Interviewer: What surface does the binder cover?

Designer: A patch of helices and loops on the small ribosomal subunit protein bS6 from Actinomycetota. The structures and binding effects here are model predictions, so experiments might show otherwise.

Interviewer: The target sequence is: MTKGGDAVLRQYELMTIHRPELTEGEYQQKVSELSEFLANQGAVNHETDSWGKRRLAYKIDHVSEGYYTVSRFESAPAAVDALRRVLSLADDVLRHKVVRPES

The starting antibody Fv is: VH: EVQLQQSGAELVRPGALVKLSCKASGFIFTYYYLHWVKQRPEQGLEWIGWIALLSGKTIYDPRFRGKASITADTSSNTAYLQLSSLTSEDAAVYYCATHLLFSSRAMKYWGQGTTLTVSA VL: DIQMTQSPSSLFASLGGKVTITCKASQDISTQLAWFQHKPGKGPRLLIHYASRLRPGIPSRFSGSGSGRDYSFSISNLEPEDIATYYCLQYLDLWTFGGGTKLEIK

Computed backbone of the complex, before any changes:
């Protein structure tokens, strides 16, 4: 499915780690925000796998655990650029990484 | 940098309607939620509601339903607070404030406030 | 809805001293609490969020602590610029401010 000048959709996988101070409900709201953001950027087939609160291999910003989420979606590269930009500014996101799935 | 510039002071009559504005600059507007907060002397701060600037969804404190209406125009980076059926209880300073998507919901950026006076 | 009880409503303190302000929530708010400084003619300034996490650029003489329903905010080594009204805010379910604490320095 194609849209405008960013017409070629590609598969992406996003891993995020959210701060442990979030309640489970607030964490799920942040995941819903991600889905809404991606939809507004033209992404489709968004799937989310929540791994729950996990111990980090080392401290990030003075915390030793966080909520792990893996999201899969299809979008134009411009949507990923916008996503990286907003996630880099976000207080509640300790880490994010976007990759192209193997294939 | 994020800046919120609010409209100037208003003097209105009871029963009237007023629309206050909050213009944002220095950021991508739709990445934020925008709140309105009321401050009366001796009453402290009261949260009115917010608008999700990406979707246009609004949520209000129940005490302000039927009194307050929050809208935004993404083409002009401006949010609005409309107050209806004004009474002396509506005379206050009104602030806009924002928080970023995926971030703490503690309002980080604030406007300078707009004073609303309601005279008999 | 969640109610916030902030104490005291006003304080007098000496330069270089320390003050403590408390907020009690009507239910467990799981550290979803912020502290603001408010001076006349300006919008409130966010000092602390998540009960104890100091915002970048805020002096370390400001601190916060607490959990569950009970939260505290302290200012040490008081300076003249600390004359202000201070508010807590819960943001777990909707947003509710405490009643405020007016700080004056002799």
């Amino acid at each position: 499915m194609t849209k405008g000048g960013d017409a070629v959709l590609r598969q992406y996988e996003l891993m995020t780690i959210h701060r442990p101070e979030l309640t489970e409900g607030e964490y799920q709201q942040k995941v819903s925000e991600l889905s809404e953001f991606l939809a507004n950027q033209g992404a489709v087939n968004h799937e989310t796998d929540s791994w729950g609160k996990r111990r980090l291999a080392y401290k990030i910003d003075h915390v030793s655990e966080g909520y792990y989420t893996v999201s899969r979606f299809e979008s134009a590269p411009a949507a990923v650029d916008a996503l990286r930009r907003v996630l880099s500014l976000a207080d509640d996101v300790l880490r994010h990484k976007v990759v192209r799935p193997e294939s | 940098e994020v800046q919120l510039q609010q409209s100037g002071a208003e003097l209105v009559r009871p029963g009237a309607l007023v629309k206050l504005s909050c213009k944002a600059s220095g950021f991508i507007f739709t990445y934020y939620y925008l709140h309105w907060v009321k401050q009366r002397p001796e009453q402290g701060l009261e949260w009115i509601g917010w608008i999700a600037l990406l979707s246009g969804k609004t949520i209000y404190d129940p005490r302000f339903r039927g009194k307050a209406s929050i809208t935004a125009d993404t083409s002009s980076n401006t949010a609005y607070l409309q107050l209806s059926s004004l009474t002396s209880e509506d005379a206050a300073v009104y602030y806009c404030a924002t928080h970023l998507l995926f971030s703490s919901r503690a309002m980080k950026y604030w406007g300078q406030g707009t004073t609303l006076t309601v005279s008999a | 809805d969640i109610q916030m009880t902030q104490s005291p409503s006003s304080l007098f303190a000496s330069l270089g001293g320390k003050v403590t302000i408390t907020c009690k929530a009507s239910q467990d708010i799981s550290t979803q609490l912020a502290w603001f400084q408010h001076k006349p003619g300006k919008g409130p300034r966010l000092l602390i969020h998540y009960a104890s996490r100091l915002r970048p650029g805020i002096p370390s003489r400001f601190s916060g602590s607490g959990s569950g329903r009970d939260y505290s905010f302290s200012i040490s080594n008081l300076e003249p610029e600390d004359i202000a009204t201070y508010y807590c805010l819960q943001y777990l379910d909707l947003w509710t401010f405490g009643g405020g604490t007016k700080l004056e320095i002799k």

Designer: Binder residues carry HC or LC for heavy or light chain, numbered sequentially along each. All others are the target's.

Interviewer: In CDR-L1, LC Ser30 grazes Thr23 and LC Gln32 rests on Glu26. Are LC p.Ser30Tyr and p.Gln32Lys good or bad for binding?

Designer: Good, by prediction, so this variant becomes the parent, the best design so far. The tyrosine packs on Thr23, while the lysine forms a salt bridge with Glu26 and a hydrogen bond to the Glu21 backbone. Added surface and a complementary charge could both help.

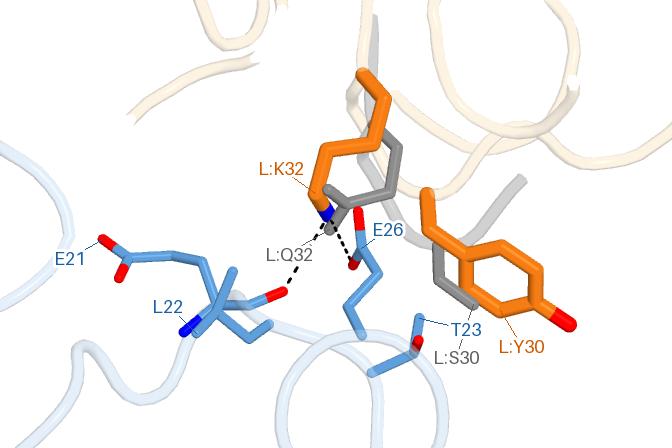
LC p.Gln32Lys and p.Ser30Tyr near Glu21, Thr23 and Glu26, with old side chains gray, new ones orange and target residues blue. Only one of the repeated predictions is pictured each time, with dashes for its possible hydrogen bonds; the text goes by what most predictions agree on, which may be fewer bonds.

Interviewer: In CDR-H3, HC Ser104 hydrogen-bonds through its backbone to Asp91, and HC Arg105 brushes Gln29 and Lys30. What do HC p.Ser104Asp and p.Arg105Gln do to the strength of the complex?

Designer: They are predicted to weaken it greatly, and the model cannot place the binder reliably. Making this loop more negative beside Asp91 and Asp92 may cause repulsion.

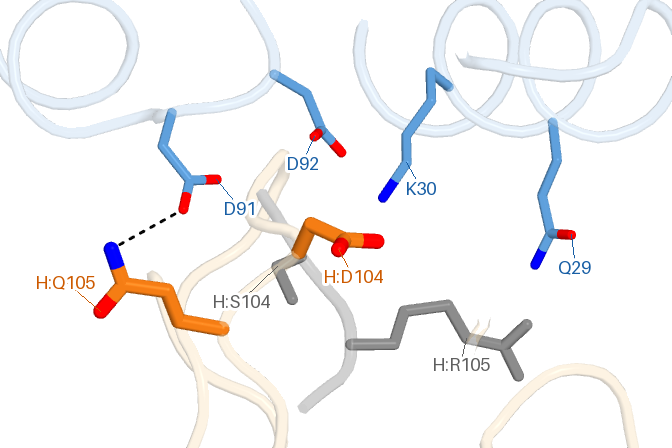
HC p.Ser104Asp and p.Arg105Gln with Gln29, Lys30, Asp91 and Asp92.

Interviewer: LC Thr31 and LC Leu33, in CDR-L1, have no lasting target contact. Is the variant with LC p.Thr31Ile and p.Leu33Val a stronger or weaker binder than the parent?

Designer: Stronger, the model says, and both mutations carry forward. The isoleucine packs on Glu21, probably using the nonpolar stretch of that side chain. The valine stays off the target, so any contribution from it would be indirect.

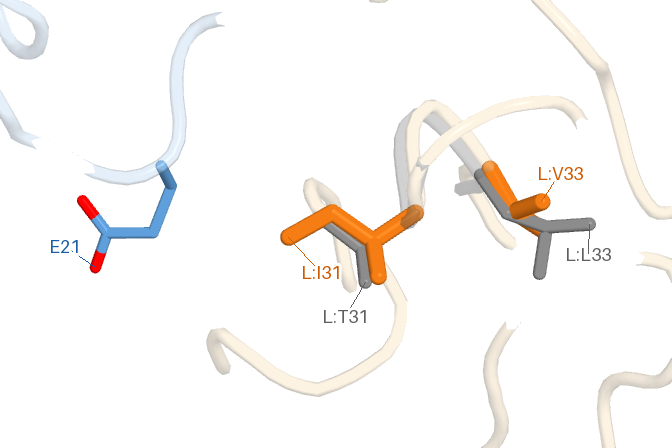
LC p.Thr31Ile and p.Leu33Val with Glu21.

Interviewer: That isoleucine touches Glu21, while HC Ser55 in CDR-H2 skims Glu36 and LC Leu92 in CDR-L3 skims Glu26. Are HC p.Ser55Asp, LC p.Ile31Leu and LC p.Leu92Val good or bad?

Designer: Very bad for predicted binding. None of the new residues holds a contact, and HC Leu54 loses Glu36. The aspartate may be repelled by Glu36, and the LC replacements may have the wrong shape or reach.

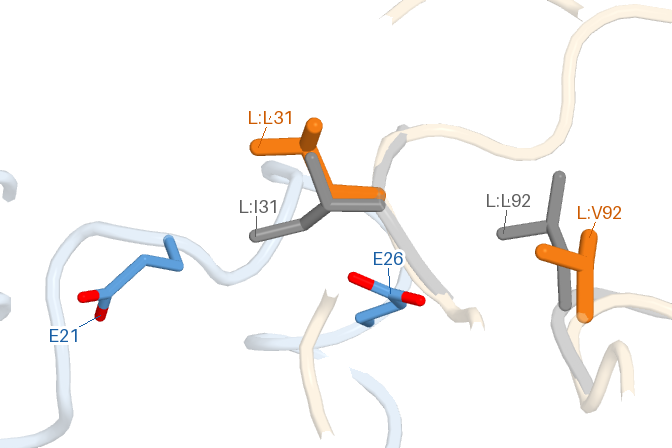
LC p.Ile31Leu and p.Leu92Val with Glu21 and Glu26.

Interviewer: HC Phe27, in CDR-H1, has no steady hold on the target. What does HC p.Phe27Asn do to the complex, together with LC p.Ile31Leu at the Glu21 contact?

Designer: The pair weakens it sharply in the model. Leucine again misses Glu21, suggesting that isoleucine's branching fits better. The asparagine makes no contact, but losing the phenylalanine could also unsettle its loop.

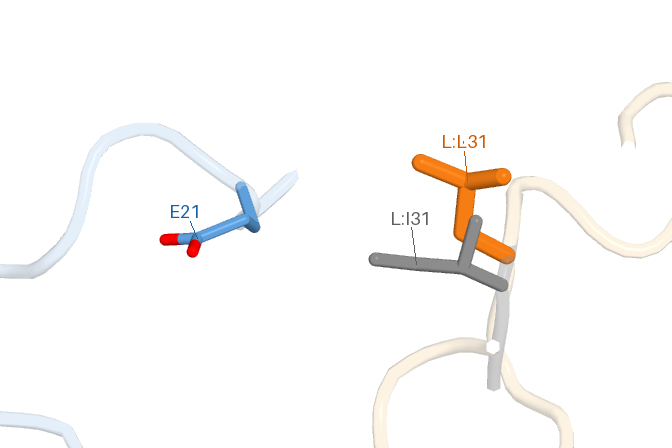
LC p.Ile31Leu with Glu21.

Interviewer: HC Ala52 and HC Lys57 in CDR-H2 stay clear of the target, and LC Leu92 only skims Glu26. Do HC p.Ala52Leu, HC p.Lys57Arg and LC p.Leu92Tyr make a stronger or weaker binder?

Designer: A stronger one is predicted, and it is the new parent. The arginine forms a salt bridge with Glu36, the leucine brushes that residue, and the tyrosine packs on Glu26. HC Tyr31 also gains Arg85 and the Ala82 backbone. Longer reach toward the glutamates plausibly helps, though no single mutation can take the credit.

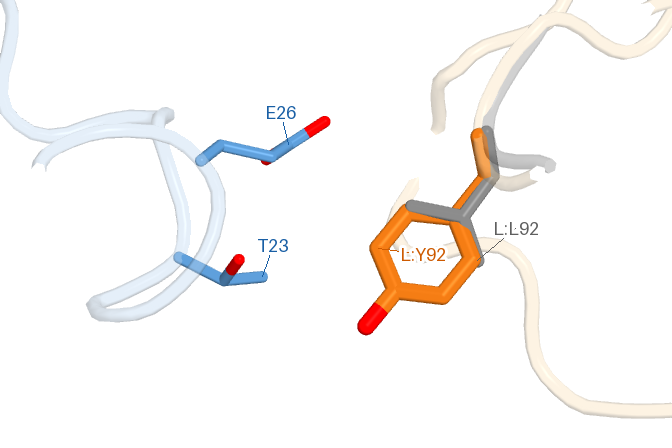
LC p.Leu92Tyr with Thr23 and Glu26.

Interviewer: HC Ser55 hydrogen-bonds to Glu36. HC Phe102, in CDR-H3, sits against Glu33, Leu34, Phe37, Val86 and Leu87. Good or bad: HC p.Ser55Lys with p.Phe102Asn?

Designer: Neither, as predicted binding hardly changes, so the parent stays. The lysine pairs with Glu36. The asparagine keeps the backbone bonds to Glu33 and Asp92 and adds hydrogen bonds to His18, Glu33 and the Lys30 backbone. These polar gains may offset the lost packing on Phe37, Val86 and Leu87.

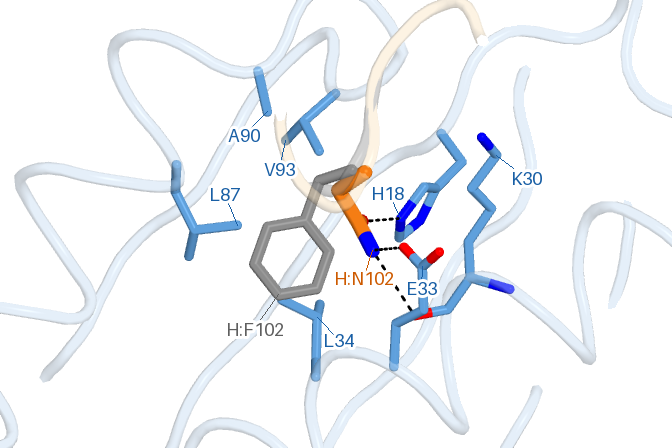
HC p.Phe102Asn with His18, Lys30, Glu33, Leu34 and Val93.

Interviewer: Also in CDR-H3, HC Leu100 packs on Leu89, and HC Ser103 hydrogen-bonds with Lys30 and the Asp91 backbone. How do HC p.Leu100Ile and p.Ser103Thr affect the complex?

Designer: They weaken it considerably, by prediction. The isoleucine loses Leu89, and the threonine lands there instead, giving up both hydrogen bonds. HC Phe102 switches its backbone partner from Asp92 to Asp91. Two side chains that branch close to the backbone may shift the loop.

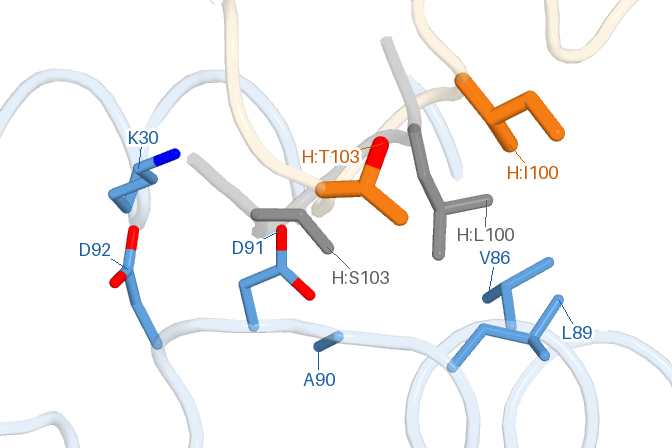
HC p.Ser103Thr and p.Leu100Ile with Lys30, Leu89, Asp91 and Asp92.

Interviewer: HC Leu54, in CDR-H2, lies on Glu36, Phe37 and Asn40, and HC Phe102 fills its largely hydrophobic pocket. With HC p.Leu54Tyr and p.Phe102Arg, is the binder stronger or weaker?

Designer: Much weaker in the prediction, with no dependable binding arrangement. Burying arginine's charge is probably costly, and the tyrosine might crowd the helix.

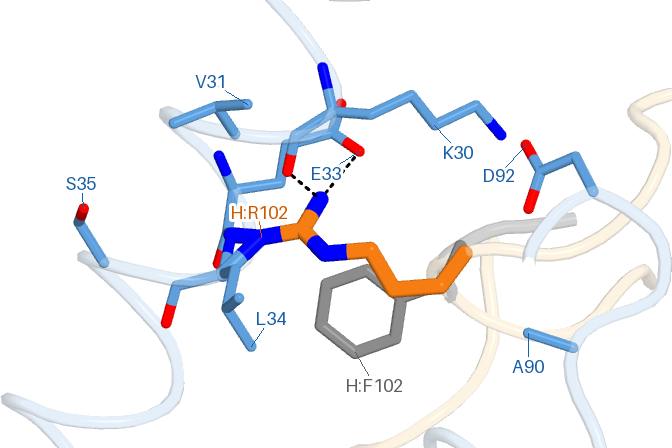
HC p.Phe102Arg with Lys30, Glu33, Leu34 and Asp92.

Interviewer: HC Leu52 brushes Glu36, LC Tyr30 covers Thr23, and LC Lys32 holds Glu21 and Glu26. Are HC p.Leu52Asn, LC p.Tyr30Arg and LC p.Lys32Tyr good or bad?

Designer: Very bad for modelled binding. The arginine finds no partner. The new tyrosine reaches Thr23 and Glu26 but cannot replace the salt bridge. The asparagine still grazes Glu36, while HC Leu54 and HC Ser55 lose it. Poorer contact with both glutamates is a likely cause.

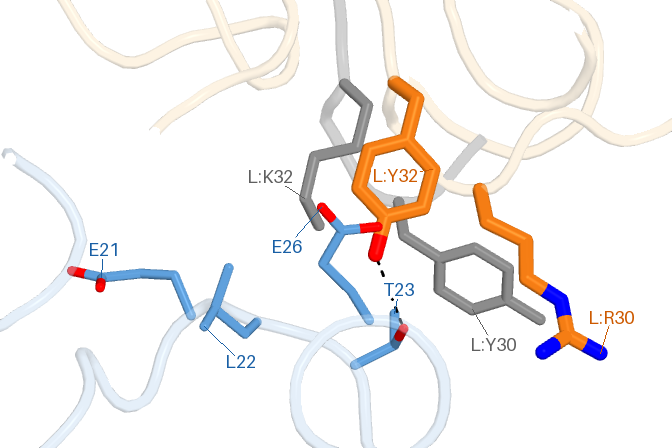
LC p.Lys32Tyr and p.Tyr30Arg with Glu21, Thr23 and Glu26.

Interviewer: HC Ser55 bonds to Glu36 and HC Leu100 touches Leu89. What do HC p.Ser55Ala and p.Leu100Tyr do to the complex?

Designer: The model has them weakening it greatly. The tyrosine packs on Val86, Leu89 and Ala90 and bonds to the Val86 backbone, but HC Tyr31 loses Ala82 and Arg85, and alanine has no hydroxyl for Glu36. The larger ring may gain contacts at its neighbors' expense.

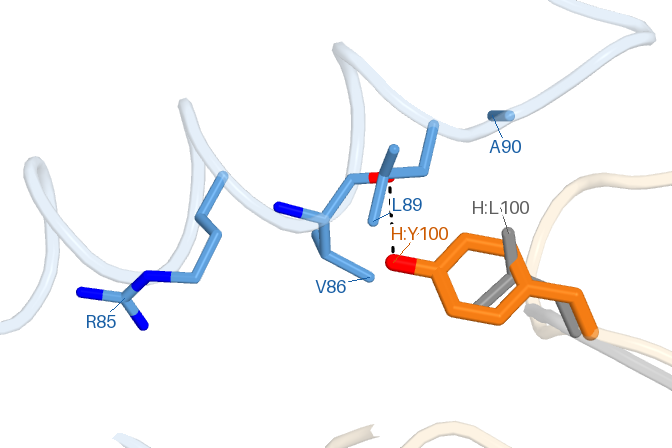
HC p.Leu100Tyr with Arg85, Val86, Leu89 and Ala90.

Interviewer: LC His49, in the framework, lightly touches Asp91, and HC Phe102 occupies its pocket. Stronger or weaker with HC p.Phe102Arg and LC p.His49Arg?

Designer: Far weaker, as computed, and the binder's placement is uncertain. Both variants with HC Arg102 behave this way, which suggests the pocket rejects a long, charged side chain, although neither tests it alone.

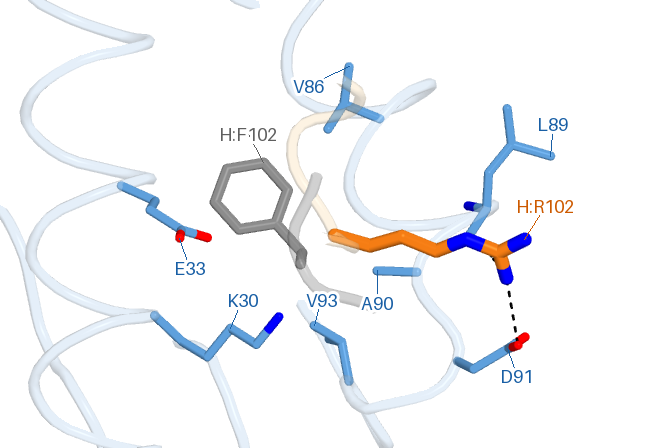
HC p.Phe102Arg with Glu33, Val86, Leu89 and Asp91.

Interviewer: HC Ile28, in CDR-H1, rests on Arg85, HC Phe102 sits in the pocket, and HC Arg105 grazes Lys30. Are HC p.Ile28Trp, p.Phe102Asn and p.Arg105Ile good or bad?

Designer: Very bad, the prediction says. The asparagine repeats its earlier contacts, the tryptophan keeps Arg85, and the isoleucine meets Asp91. However, HC Tyr31 loses Ala82 and Arg85. Tryptophan's bulk or the lost positive charge may be responsible, or the asparagine may need HC Lys55 to compensate.

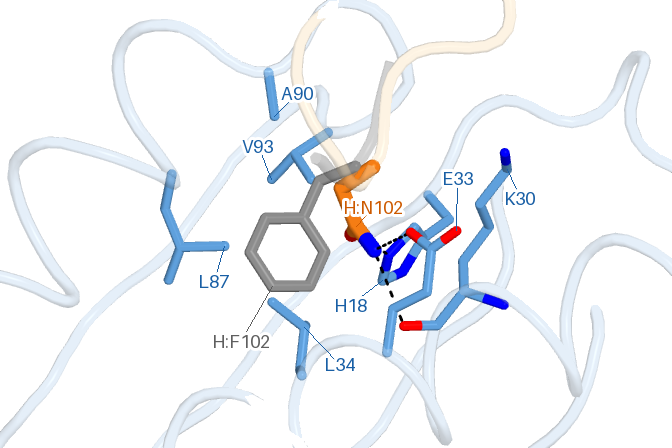
HC p.Phe102Asn with His18, Lys30, Glu33, Leu34 and Val93.

Interviewer: LC Arg53, in CDR-L2, pairs with Glu21 but lies against the like-charged Arg19. HC Ile28 touches Arg85, and LC Lys32 holds Glu21 and Glu26. How does the complex fare with HC p.Ile28Trp, LC p.Lys32Arg and LC p.Arg53Asp?

Designer: It is predicted to weaken markedly. The aspartate trades Glu21 for a salt bridge with Arg19, and the arginine keeps lysine's polar bonds but loses its packing on Glu26. The tryptophan adds Val86, while HC Tyr31 again loses Ala82 and Arg85, so crowding is a reasonable suspect.

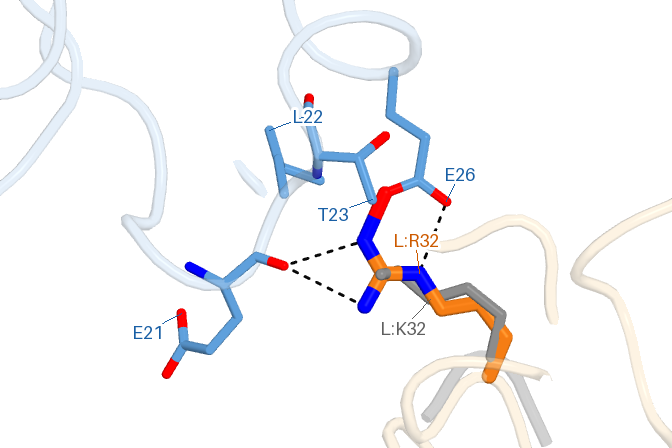
LC p.Lys32Arg with Glu21 and Glu26.

Interviewer: LC Tyr50, also in CDR-L2, hydrogen-bonds to Asp92, and LC Arg53 contacts Arg19 and Glu21. Do LC p.Tyr50Met and p.Arg53Glu give a stronger or weaker binder?

Designer: Neither, it is predicted to be about on par, so the parent stays. The methionine gives up Asp92 and packs on Glu21. The glutamate pairs with Arg19 but sits near Glu21, apparently exchanging one repulsion for another.

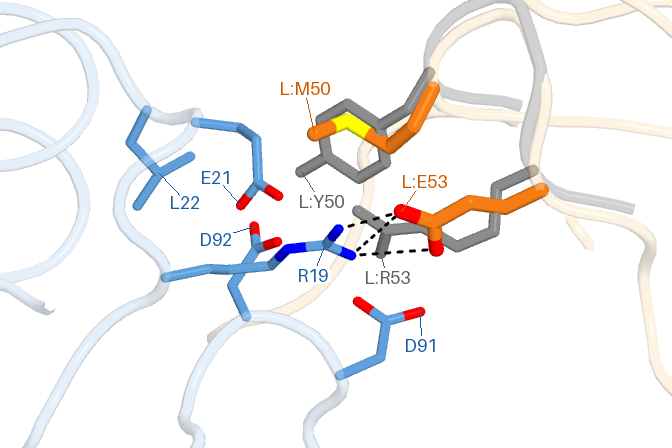
LC p.Arg53Glu and p.Tyr50Met with Arg19, Glu21 and Asp92.

Interviewer: Which design is best overall?

Designer: The current parent, carrying HC p.Ala52Leu and p.Lys57Arg with LC p.Ser30Tyr, p.Thr31Ile, p.Gln32Lys, p.Leu33Val and p.Leu92Tyr. It is predicted to bind far better than the start, with a confidently modelled interface.

Its sequence is: VH: EVQLQQSGAELVRPGALVKLSCKASGFIFTYYYLHWVKQRPEQGLEWIGWILLLSGRTIYDPRFRGKASITADTSSNTAYLQLSSLTSEDAAVYYCATHLLFSSRAMKYWGQGTTLTVSA VL: DIQMTQSPSSLFASLGGKVTITCKASQDIYIKVAWFQHKPGKGPRLLIHYASRLRPGIPSRFSGSGSGRDYSFSISNLEPEDIATYYCLQYYDLWTFGGGTKLEIK

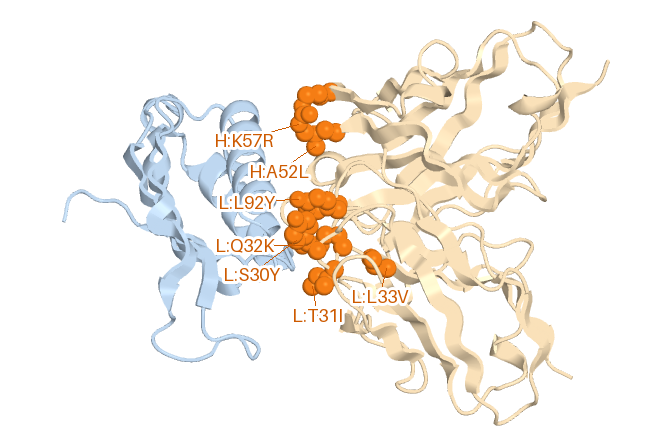
The whole final complex, with the target pale blue, the binder pale orange and side chains that differ from the start as orange spheres.

Interviewer: What does this target want from a binder?

Designer: The predictions favor a hydrophobic center, with HC Leu100, Leu101 and Phe102 covering the patch around Phe37, Val86 and Leu89, flanked by HC Tyr31 and Leu54. Small serines at HC 103 and 104 hold Lys30 and Asp91 through hydrogen bonds, and HC Tyr33 bonds to Glu33.

At the acidic edges, they favor positive charge, with LC Lys32 on Glu26 and HC Arg57 on Glu36, beside a hydrogen-bond donor at HC 55. LC Tyr30, Ile31 and Tyr92 supply packing on Thr23, Glu21 and Glu26.

They argue against arginine at HC 102, aspartate at HC 55 or 104, tryptophan at HC 28, leucine at LC 31 and reshaping HC Leu100. Every variant combines mutations, so each of these single-position preferences remains an inference.